# Substitutions in a minibinder against hydroxymethylpyrimidine kinase

The target is a bacterial hydroxymethylpyrimidine kinase.

Target sequence: METTPTLTDAPEVPVVLAIAGHDPSGGAGIHADIEAIVSQGVHPATAITALTVQDTVNVHGFVPSDPKLVIDQSLAVLKDMPVGAIKIGMLGTVELVEAVASVLARYPDIPVVLDPVLVAGGGGSLAENAVAAAIVEHLFPRATIVTPNAHEARVLAPDATDRDQRGQMLSALGAEYVLLKGGDEPGEKVENWLYGVEPPRRFVYERLAGQFHGSGCTLSSAIAGLIAQGSDPVNAVHEGLEYTHQTLMHAAAIGRGQLIPHRLFWADDEGGTDMNDEPPGSSRVH

Starting binder sequence: MSRSARYNIFLGWLRYKLKIFLSVSSDDDDDDDDDDDDDEASDSIFASRLSRLLKRIMWTAHYYFGLNLDDEEVERLISDLLREL

Co-folded model of the target and the binder:
């Protein structure tokens, strides 16, 4: 018997498990994941795949987590909490790809948002290709949504001759949906293309000036939060892109390098140039 | 944090969610041009999205902001904010 939810029905607390790396600058990785998930009204749980040494200018190295530790952390959360989506970010090694795949095999019904991050800094193209191949083999068949940027898409589907062929080839690797992001392409517009619907759906944004640290993590974790609340994948992608664009519009020069997206922009006093009907005390509290 | 401060921050959050909901809903309208025989499916999708939005609002108010709002208060807030937007 299906019942229509009412405003008085308290839902279970929606949870996302983010399995990703730690970025000490706070611009990307688990910090971005936590802030983006919270912004969707969802509880963030985390398992850390790597500790990086990076700032807003460069990545200087990373130390991968023990694959058994990542498995144990992930299973502890999954046994304890009603995880409604899993977001996967940086994995860093083939062993961690395989470890995460083993966790997913035990929970086949939980939607997966895969950000196919290729190793940031320190690895040669052979290491990058090995991680990419492992992601395709072990994670694409399990993914609800994969969110490659243009560079990642070229590594994951190198034989394609244009964007549409590349999107179709990525979709054929097993993911239910592929969001091909255009932020790393040139031009005045950013075009993002969603495959897995027919025809493929395009989302276009004005390119914002500057370079942004952590926009991919922001987007993929926002999408995971929306899915955990029961949003369909197409709507989650659309809302996630809208949210991410807003975080970039409010980004700040906190370090000397790339801008850091303001993922809590909605908490700002006068945060929009919109209506002036806010209650008193809308300033941020320190 | 005072209840007044939590309420104000919650309103900022609610405004952001409603703006996105409206933006996404508006962009999707053209997808339903040949809508007649699929009207029940389209209406069901919209109602499902609206129901999920309401659940997110109630949950967020209670658990993240510590606000004990009932259905009528939330409906009034949504109405008032939609008139602004």
């Amino acid at each position: 018997m299906e019942t229509t939810p009412t405003l008085t029905d308290a839902p279970e607390v929606p949870v996302v498990l983010a399995i990703a790396g730690h970025d000490p600058s706070g611009g990307a990785g688990i910090h971005a994941d936590i802030e983006a998930i919270v912004s969707q009204g969802v509880h963030p749980a985390t398992a850390i795949t790597a500790l990086t040494v990076q700032d807003t200018v460069n990545v200087h190295g990373f130390v991968p987590s023990d694959p058994k530790l990542v498995i144990d952390q992930s299973l502890a959360v999954l046994k304890d909490m009603p995880v409604g989506a899993i977001k996967i970010g940086m994995l860093g090694t083939v062993e961690l790809v395989e470890a995460v795949a083993s966790v997913l095999a035990r929970y086949p019904d939980i939607p997966v948002v895969l950000d196919p991050v290729l190793v940031a800094g320190g690895g040669g193209s052979l290491a990058e290709n090995a991680v990419a191949a492992a992601i395709v083999e072990h994670l694409f068949p399990r993914a609800t949504i994969v969110t490659p940027n243009a560079h990642e898409a070229r590594v994951l589907a190198p034989d394609a001759t244009d964007r549409d062929q590349r999107g179709q080839m990525l979709s054929a690797l097993g993911a239910e949906y592929v969001l091909l992001k255009g932020g790393d392409e040139p031009g005045e517009k950013v075009e993002n293309w969603l495959y897995g619907v027919e025809p493929p759906r395009r989302f276009v944004y004005e390119r914002l000036a500057g370079q942004f640290h952590g926009s991919g993590c922001t987007l993929s974790s926002a999408i995971a939060g929306l899915i955990a609340q029961g949003s369909d994948p197409v709507n989650a992608v659309h809302e996630g892109l809208e949210y991410t664009h807003q975080t970039l519009m409010h980004a700040a020069a906190i370090g000397r390098g790339q801008l850091i997206p303001h993922r809590l922009f909605w908490a700002d006093d006068e945060g929009g140039t919109d209506m002036n009907d806010e209650p008193p005390g809308s300033s941020r509290v320190h | 944090m005072s209840r007044s401060a939590r309420y104000n921050i919650f309103l900022g959050w609610l405004r952001y969610k409603l703006k996105i909901f409206l933006s996404v809903s508006s962009d999707d309208d053209d997808d339903d041009d040949d809508d007649d025989d699929d009207d029940e499916a389209s209406d069901s999708i919209f109602a499902s999205r609206l129901s999920r939005l309401l659940k997110r609002i109630m949950w967020t108010a209670h658990y993240y902001f510590g606000l004990n709002l009932d259905d009528e208060e939330v409906e009034r807030l949504i109405s008032d904010l939609l008139r602004e937007l």

All structures and binding outcomes here are computed predictions, and none comes from an experiment.

## 1. Y16F + K17F

With Y16F + K17F in helix 1, the binder is predicted to bind far worse. Its original Y16 lies against target Y243, F265 and W266 and hydrogen-bonds to Q40 and the S39 backbone. Binder K17 also bonds to Q40 and forms a salt bridge with target E239. Phenylalanine can supply none of these polar links, which may explain why the variant finds no reliable placement, though neither substitution can be blamed alone. The starting design remains the current lead.

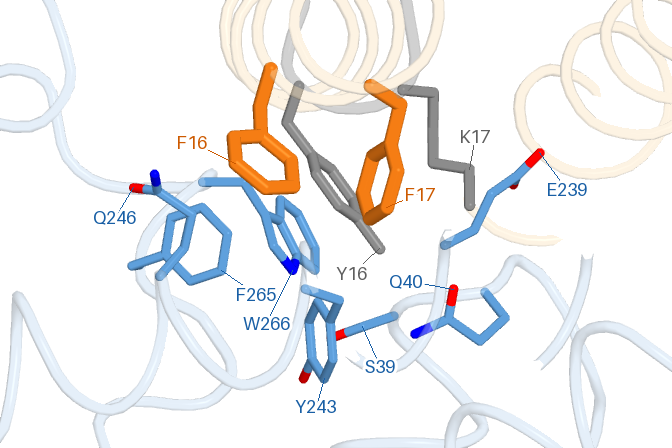
Y16F + K17F near target S39, Q40, E239 and W266, with old side chains gray, new ones orange and target residues blue. Only one of the repeated predictions is pictured each time, with dashes for its possible hydrogen bonds; some don't hold up in repeat predictions, and the text doesn't count them.

## 2. G12I + R15S + L54M

G12I + R15S + L54M scores below the current lead. In helix 1, the new I12 only grazes target W266 and G271. Binder positions 15 and 54, the latter in helix 2, have no lasting contact before or after. The harm may be indirect, since binder Y16 loses its hydrogen bond to target Q40, and K17 its salt bridge to E239.

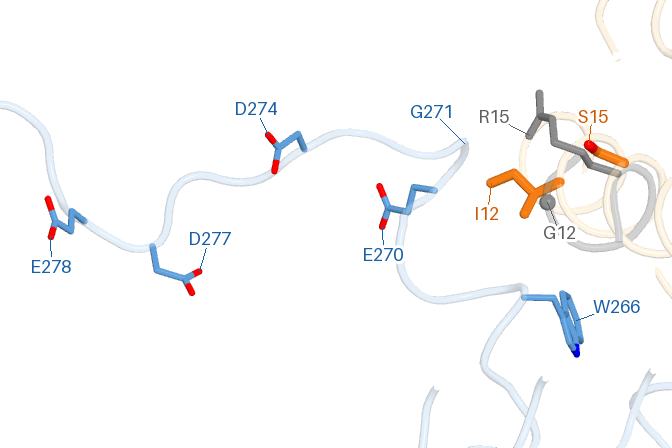
G12I + R15S, shown with target W266, E270 and G271.

## 3. R56H + M58R

The helix 2 pair R56H + M58R is predicted to be advantageous and is carried forward. Binder R56 hydrogen-bonds to target Q229 and pairs with E239. The shorter histidine gives up that salt bridge, settles against G41 and Q229, and bonds to the backbone of Q40 and G41. Position 58 holds no stable contact in either form. A compact polar ring plausibly suits this exposed backbone, although the step does not separate the substitutions.

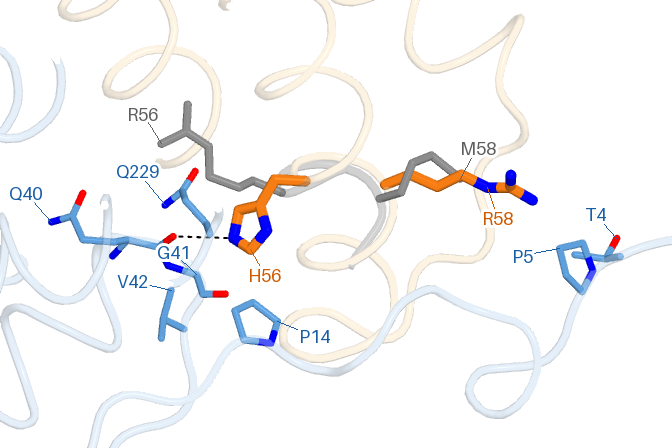
R56H + M58R, shown with target Q40, G41 and Q229.

## 4. I20E

I20E, in helix 1, is predicted to be severely damaging. The isoleucine rests against target E239, E242 and Y243, whereas the glutamate variant has no dependable binding mode. Acidic target residues still offer methylene groups for nonpolar contact. A carboxylate placed among them probably sacrifices that contact and adds charge repulsion.

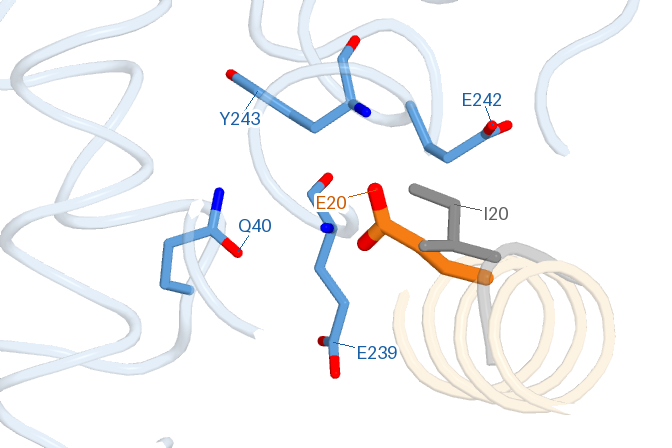
I20E beside target E239, E242 and Y243.

## 5. I20F

At the same position, I20F scores far below the current lead. The ring keeps the isoleucine's target neighbors and also reaches Q246. Elsewhere, binder V24 and H56 gain contacts, but S23 loses a hydrogen bond to target E242, and binder R49 parts from D232 and N235. Hydrophobicity alone seems insufficient here: the larger side chain may alter how both helices sit.

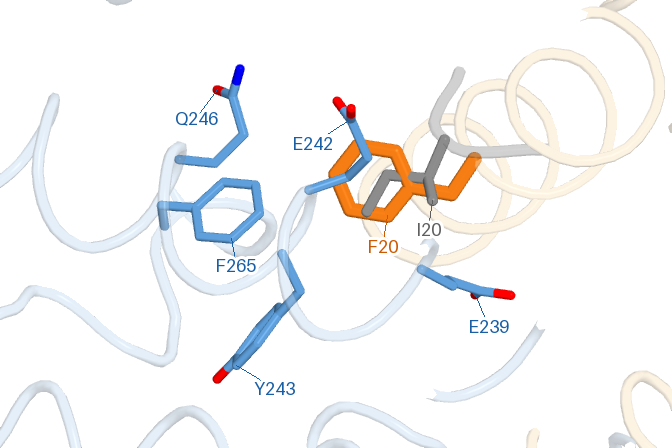
I20F among target E239, E242, Y243 and Q246.

## 6. W59R

A binder carrying W59R in helix 2 is predicted to bind better and becomes the current lead. The tryptophan leans on target V13 and P14. Arginine retains the P14 contact and adds a hydrogen bond to the backbone of target E12. The gain comes despite lost bonds from binder S23 to E242 and from H56 to the G41 backbone. A flexible polar chain may suit this edge of the site better than a rigid ring.

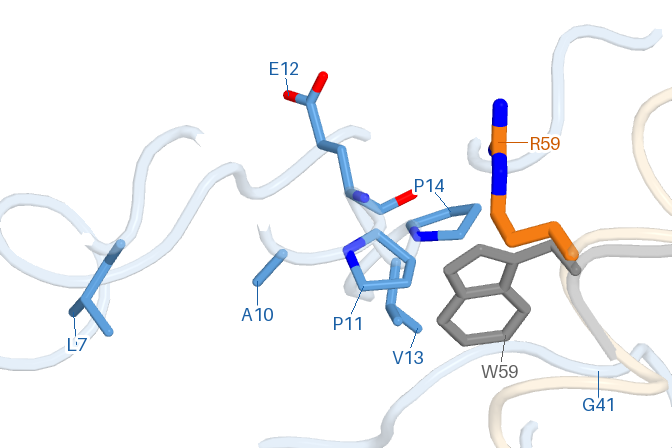
W59R alongside target E12, V13 and P14.

## 7. I20Y + Y63Q

By the model, I20Y + Y63Q makes binding much less likely, and the pair is dropped. In the current lead, I20 fits against target E239, E242 and Y243, while Y63 in helix 2 touches V13 and hydrogen-bonds to H43. The variant cannot be placed with confidence. Crowding at position 20 would agree with step 5, but removing the ring at 63 may also contribute.

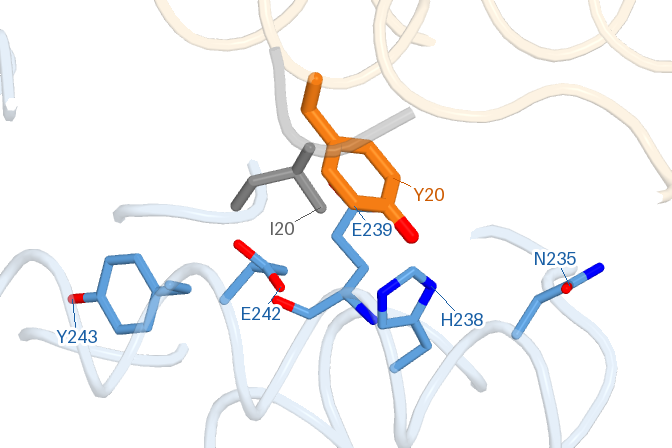
I20Y near target H238, E239, E242 and Y243.

## 8. F21L + R59E

F21L + R59E is predicted to be tolerated, with no clear gain, so the current lead stands. In helix 1, F21 only brushes target E239, and leucine makes no regular contact. Binder E59 gives up arginine's backbone bond and P14 contact to lie against the like-charged target E12. Binder K55 gains a salt bridge to E12, possibly compensating, while R49 and R52 lose contacts. A positive charge at 59 thus appears dispensable in this setting.

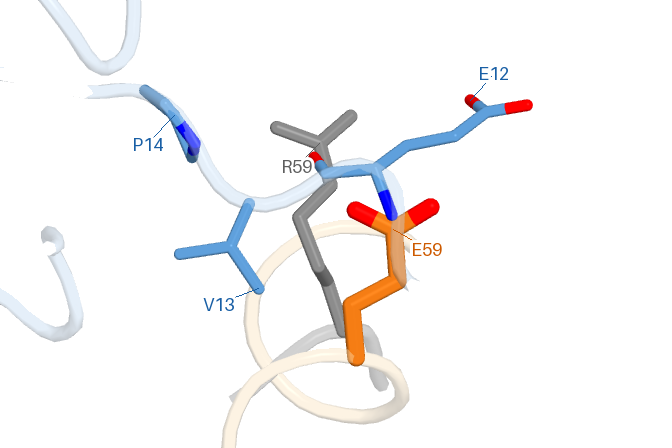
R59E next to target E12, V13 and P14.

## 9. W13Q + H56Y

Predicted binding is far worse with W13Q + H56Y, which alters both contacting helices. Binder W13 normally lies against target W266 and bonds to the S39 backbone, while H56 bonds to Q229 and the Q40 backbone. No convincing complex emerges for the variant. Glutamine lacks the broad indole surface, and tyrosine may be too long for histidine's place, so either or both could be responsible.

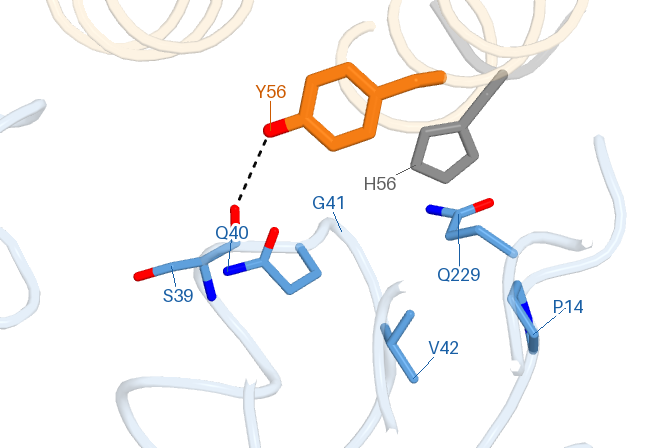
H56Y, shown with target Q40, G41 and Q229.

## 10. T60L

The single substitution T60L in helix 2 scores far below the current lead. Threonine just skims target G41, and leucine makes fuller contact with it. However, binder Y63 loses its hydrogen bond to target H43, and Y64 its packing against V38 and V42. Glycine presents essentially bare backbone, so a larger residue opposite it probably acts as a wedge, lifting its neighbors away.

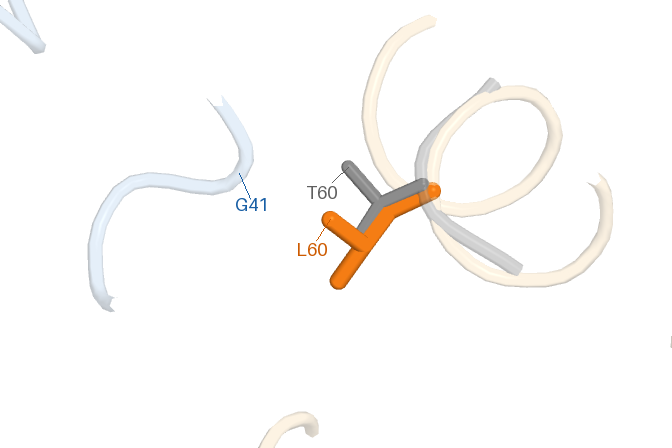
T60L opposite target G41.

## 11. G12K + S48E + Y64L

G12K + S48E + Y64L is predicted to bind better, and all three substitutions enter the current lead. In helix 1, glycine's marginal contact with target W266 gives way to a lysine that meets A267 and forms a salt bridge with D269. In helix 2, position 48 still has no regular partner, while L64 keeps tyrosine's contacts with target V38 and G41 but loses those with V42.

The binder also shifts. Its S23 bonds to target E242, R59 bonds to Q229, and T60 closes on G41, while Y16 and R49 give up some contact. Both the added charge pair and the new seating could help, and no substitution can be credited individually.

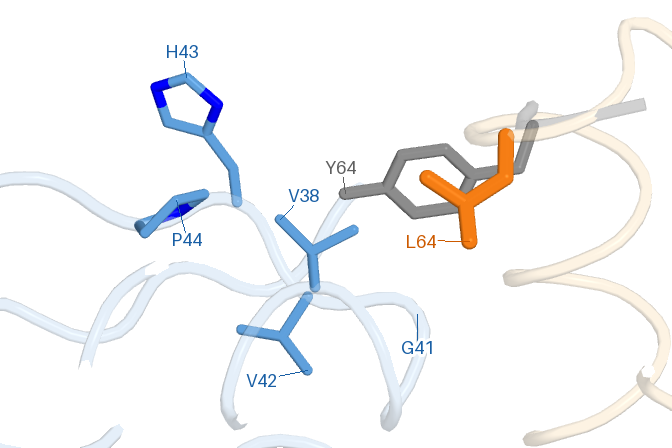
Y64L beside target V38, G41 and V42.

## 12. K17F + S23K + D28E

The helix 1 set K17F + S23K + D28E scores about level with the current lead and is not kept. Binder F17 forfeits lysine's links to target Q40 and E239, scarcely reaching the latter. Position 23 trades a hydrogen bond with target E242 for simple packing, and E28 preserves aspartate's salt bridge to R201. Unless the other changes compensate, K17 is not essential, which points toward Y16F as the more harmful part of step 1.

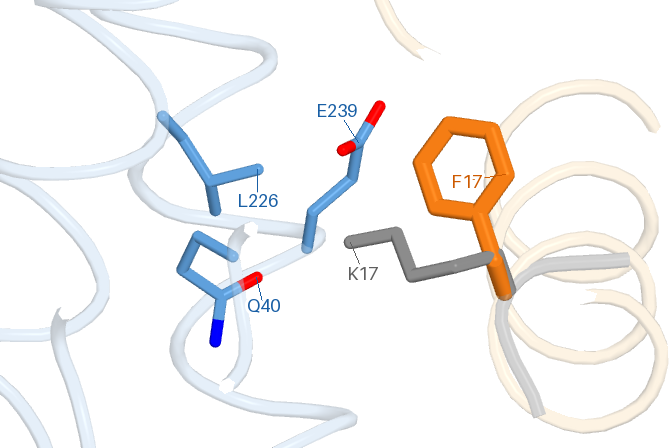
K17F near target Q40, L226 and E239.

## 13. V24I + Y63L + F65Y

With V24I + Y63L + F65Y, the model rates binding as less likely. In helix 1, I24 retains valine's contacts with target H238 and E239. In helix 2, Y63 spans target V13, G41, V42 and H43 and hydrogen-bonds to H43, whereas leucine reaches only V13. Binder Y65 hardly meets target W266, on which phenylalanine rests. The binder shifts, and the loss of aromatic contacts is a plausible, though not isolated, cause of the decline.

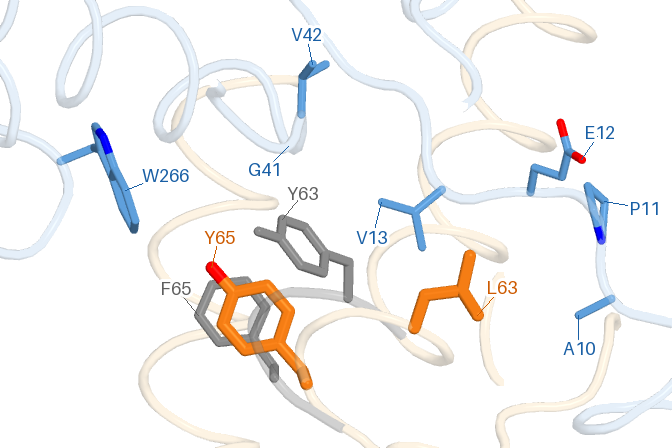
Y63L + F65Y, shown with target V13, G41, V42 and W266.

## 14. K12M + K17Q + R59H

K12M + K17Q + R59H is predicted to be highly damaging. Methionine lies along target A267 to E270 but cannot form lysine's salt bridge. Binder Q17 loses the links to Q40 and E239, and H59 leaves target P14 and Q229 for P11. As the binder moves, its Y16 also loses the hydrogen bonds to S39 and Q40. Changes at 17 and 59 are tolerated in steps 12 and 8, so the combined loss of polar anchors may be what matters.

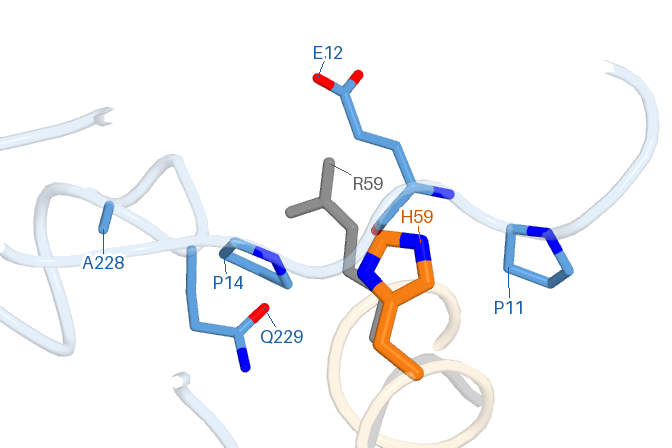
R59H among target P11, P14 and Q229.

## 15. L77E

L77E leaves predicted binding about unchanged and is not adopted. The position lies in helix 3, where neither leucine nor glutamate consistently touches the target, which probably explains why the added charge matters so little.

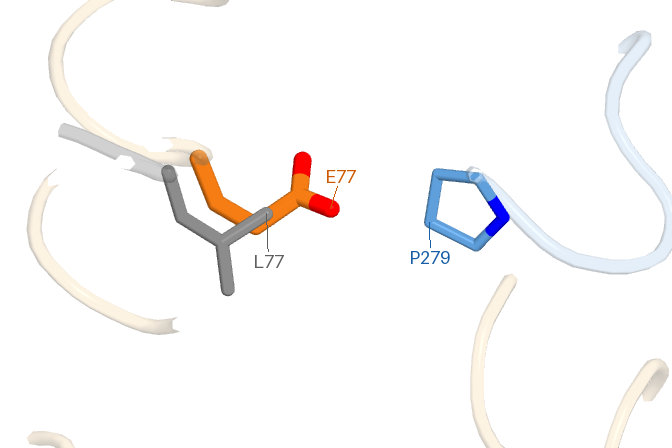
L77E, shown with target P279.

## What the target asks of a binder

The best design is the one from step 11, carrying G12K + S48E + R56H + M58R + W59R + Y64L. It is predicted to bind far better than the start, with a confidently modelled interface.

Final binder sequence: MSRSARYNIFLKWLRYKLKIFLSVSSDDDDDDDDDDDDDEASDSIFAERLSRLLKHIRRTAHYLFGLNLDDEEVERLISDLLREL

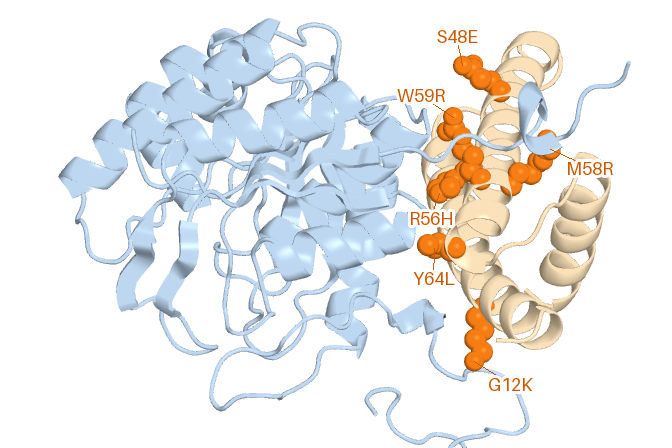
The whole final complex, with the target pale blue, the binder pale orange and side chains that differ from the start as orange spheres.

On helix 1, the predictions favor aromatic hydrogen-bond donors at 13 and 16, which join the target's S39 backbone to its aromatic patch around W266. They favor isoleucine at 20, a compact hydrophobic residue against target E239, E242 and Y243. Around this core, the best design pairs K12 with target D269 and an acid at 28 with R201, while K17 appears replaceable in some settings.

On helix 2, the favored arrangement has histidine at 56 for the target's Q40 backbone, a flexible polar residue such as arginine at 59, and a small one at 60 facing G41. Tyrosine at 63 reaches target H43, leucine suffices at 64, and phenylalanine at 65 meets W266. Among these interface positions, only 20, 59 and 60 are tested singly, so the other preferences are less certain.

The predictions argue against an acid or an aromatic ring at 20, extra bulk at 60, and removing several polar anchors together. A larger side chain can gain contacts of its own and still lower predicted binding when its neighbors lose theirs.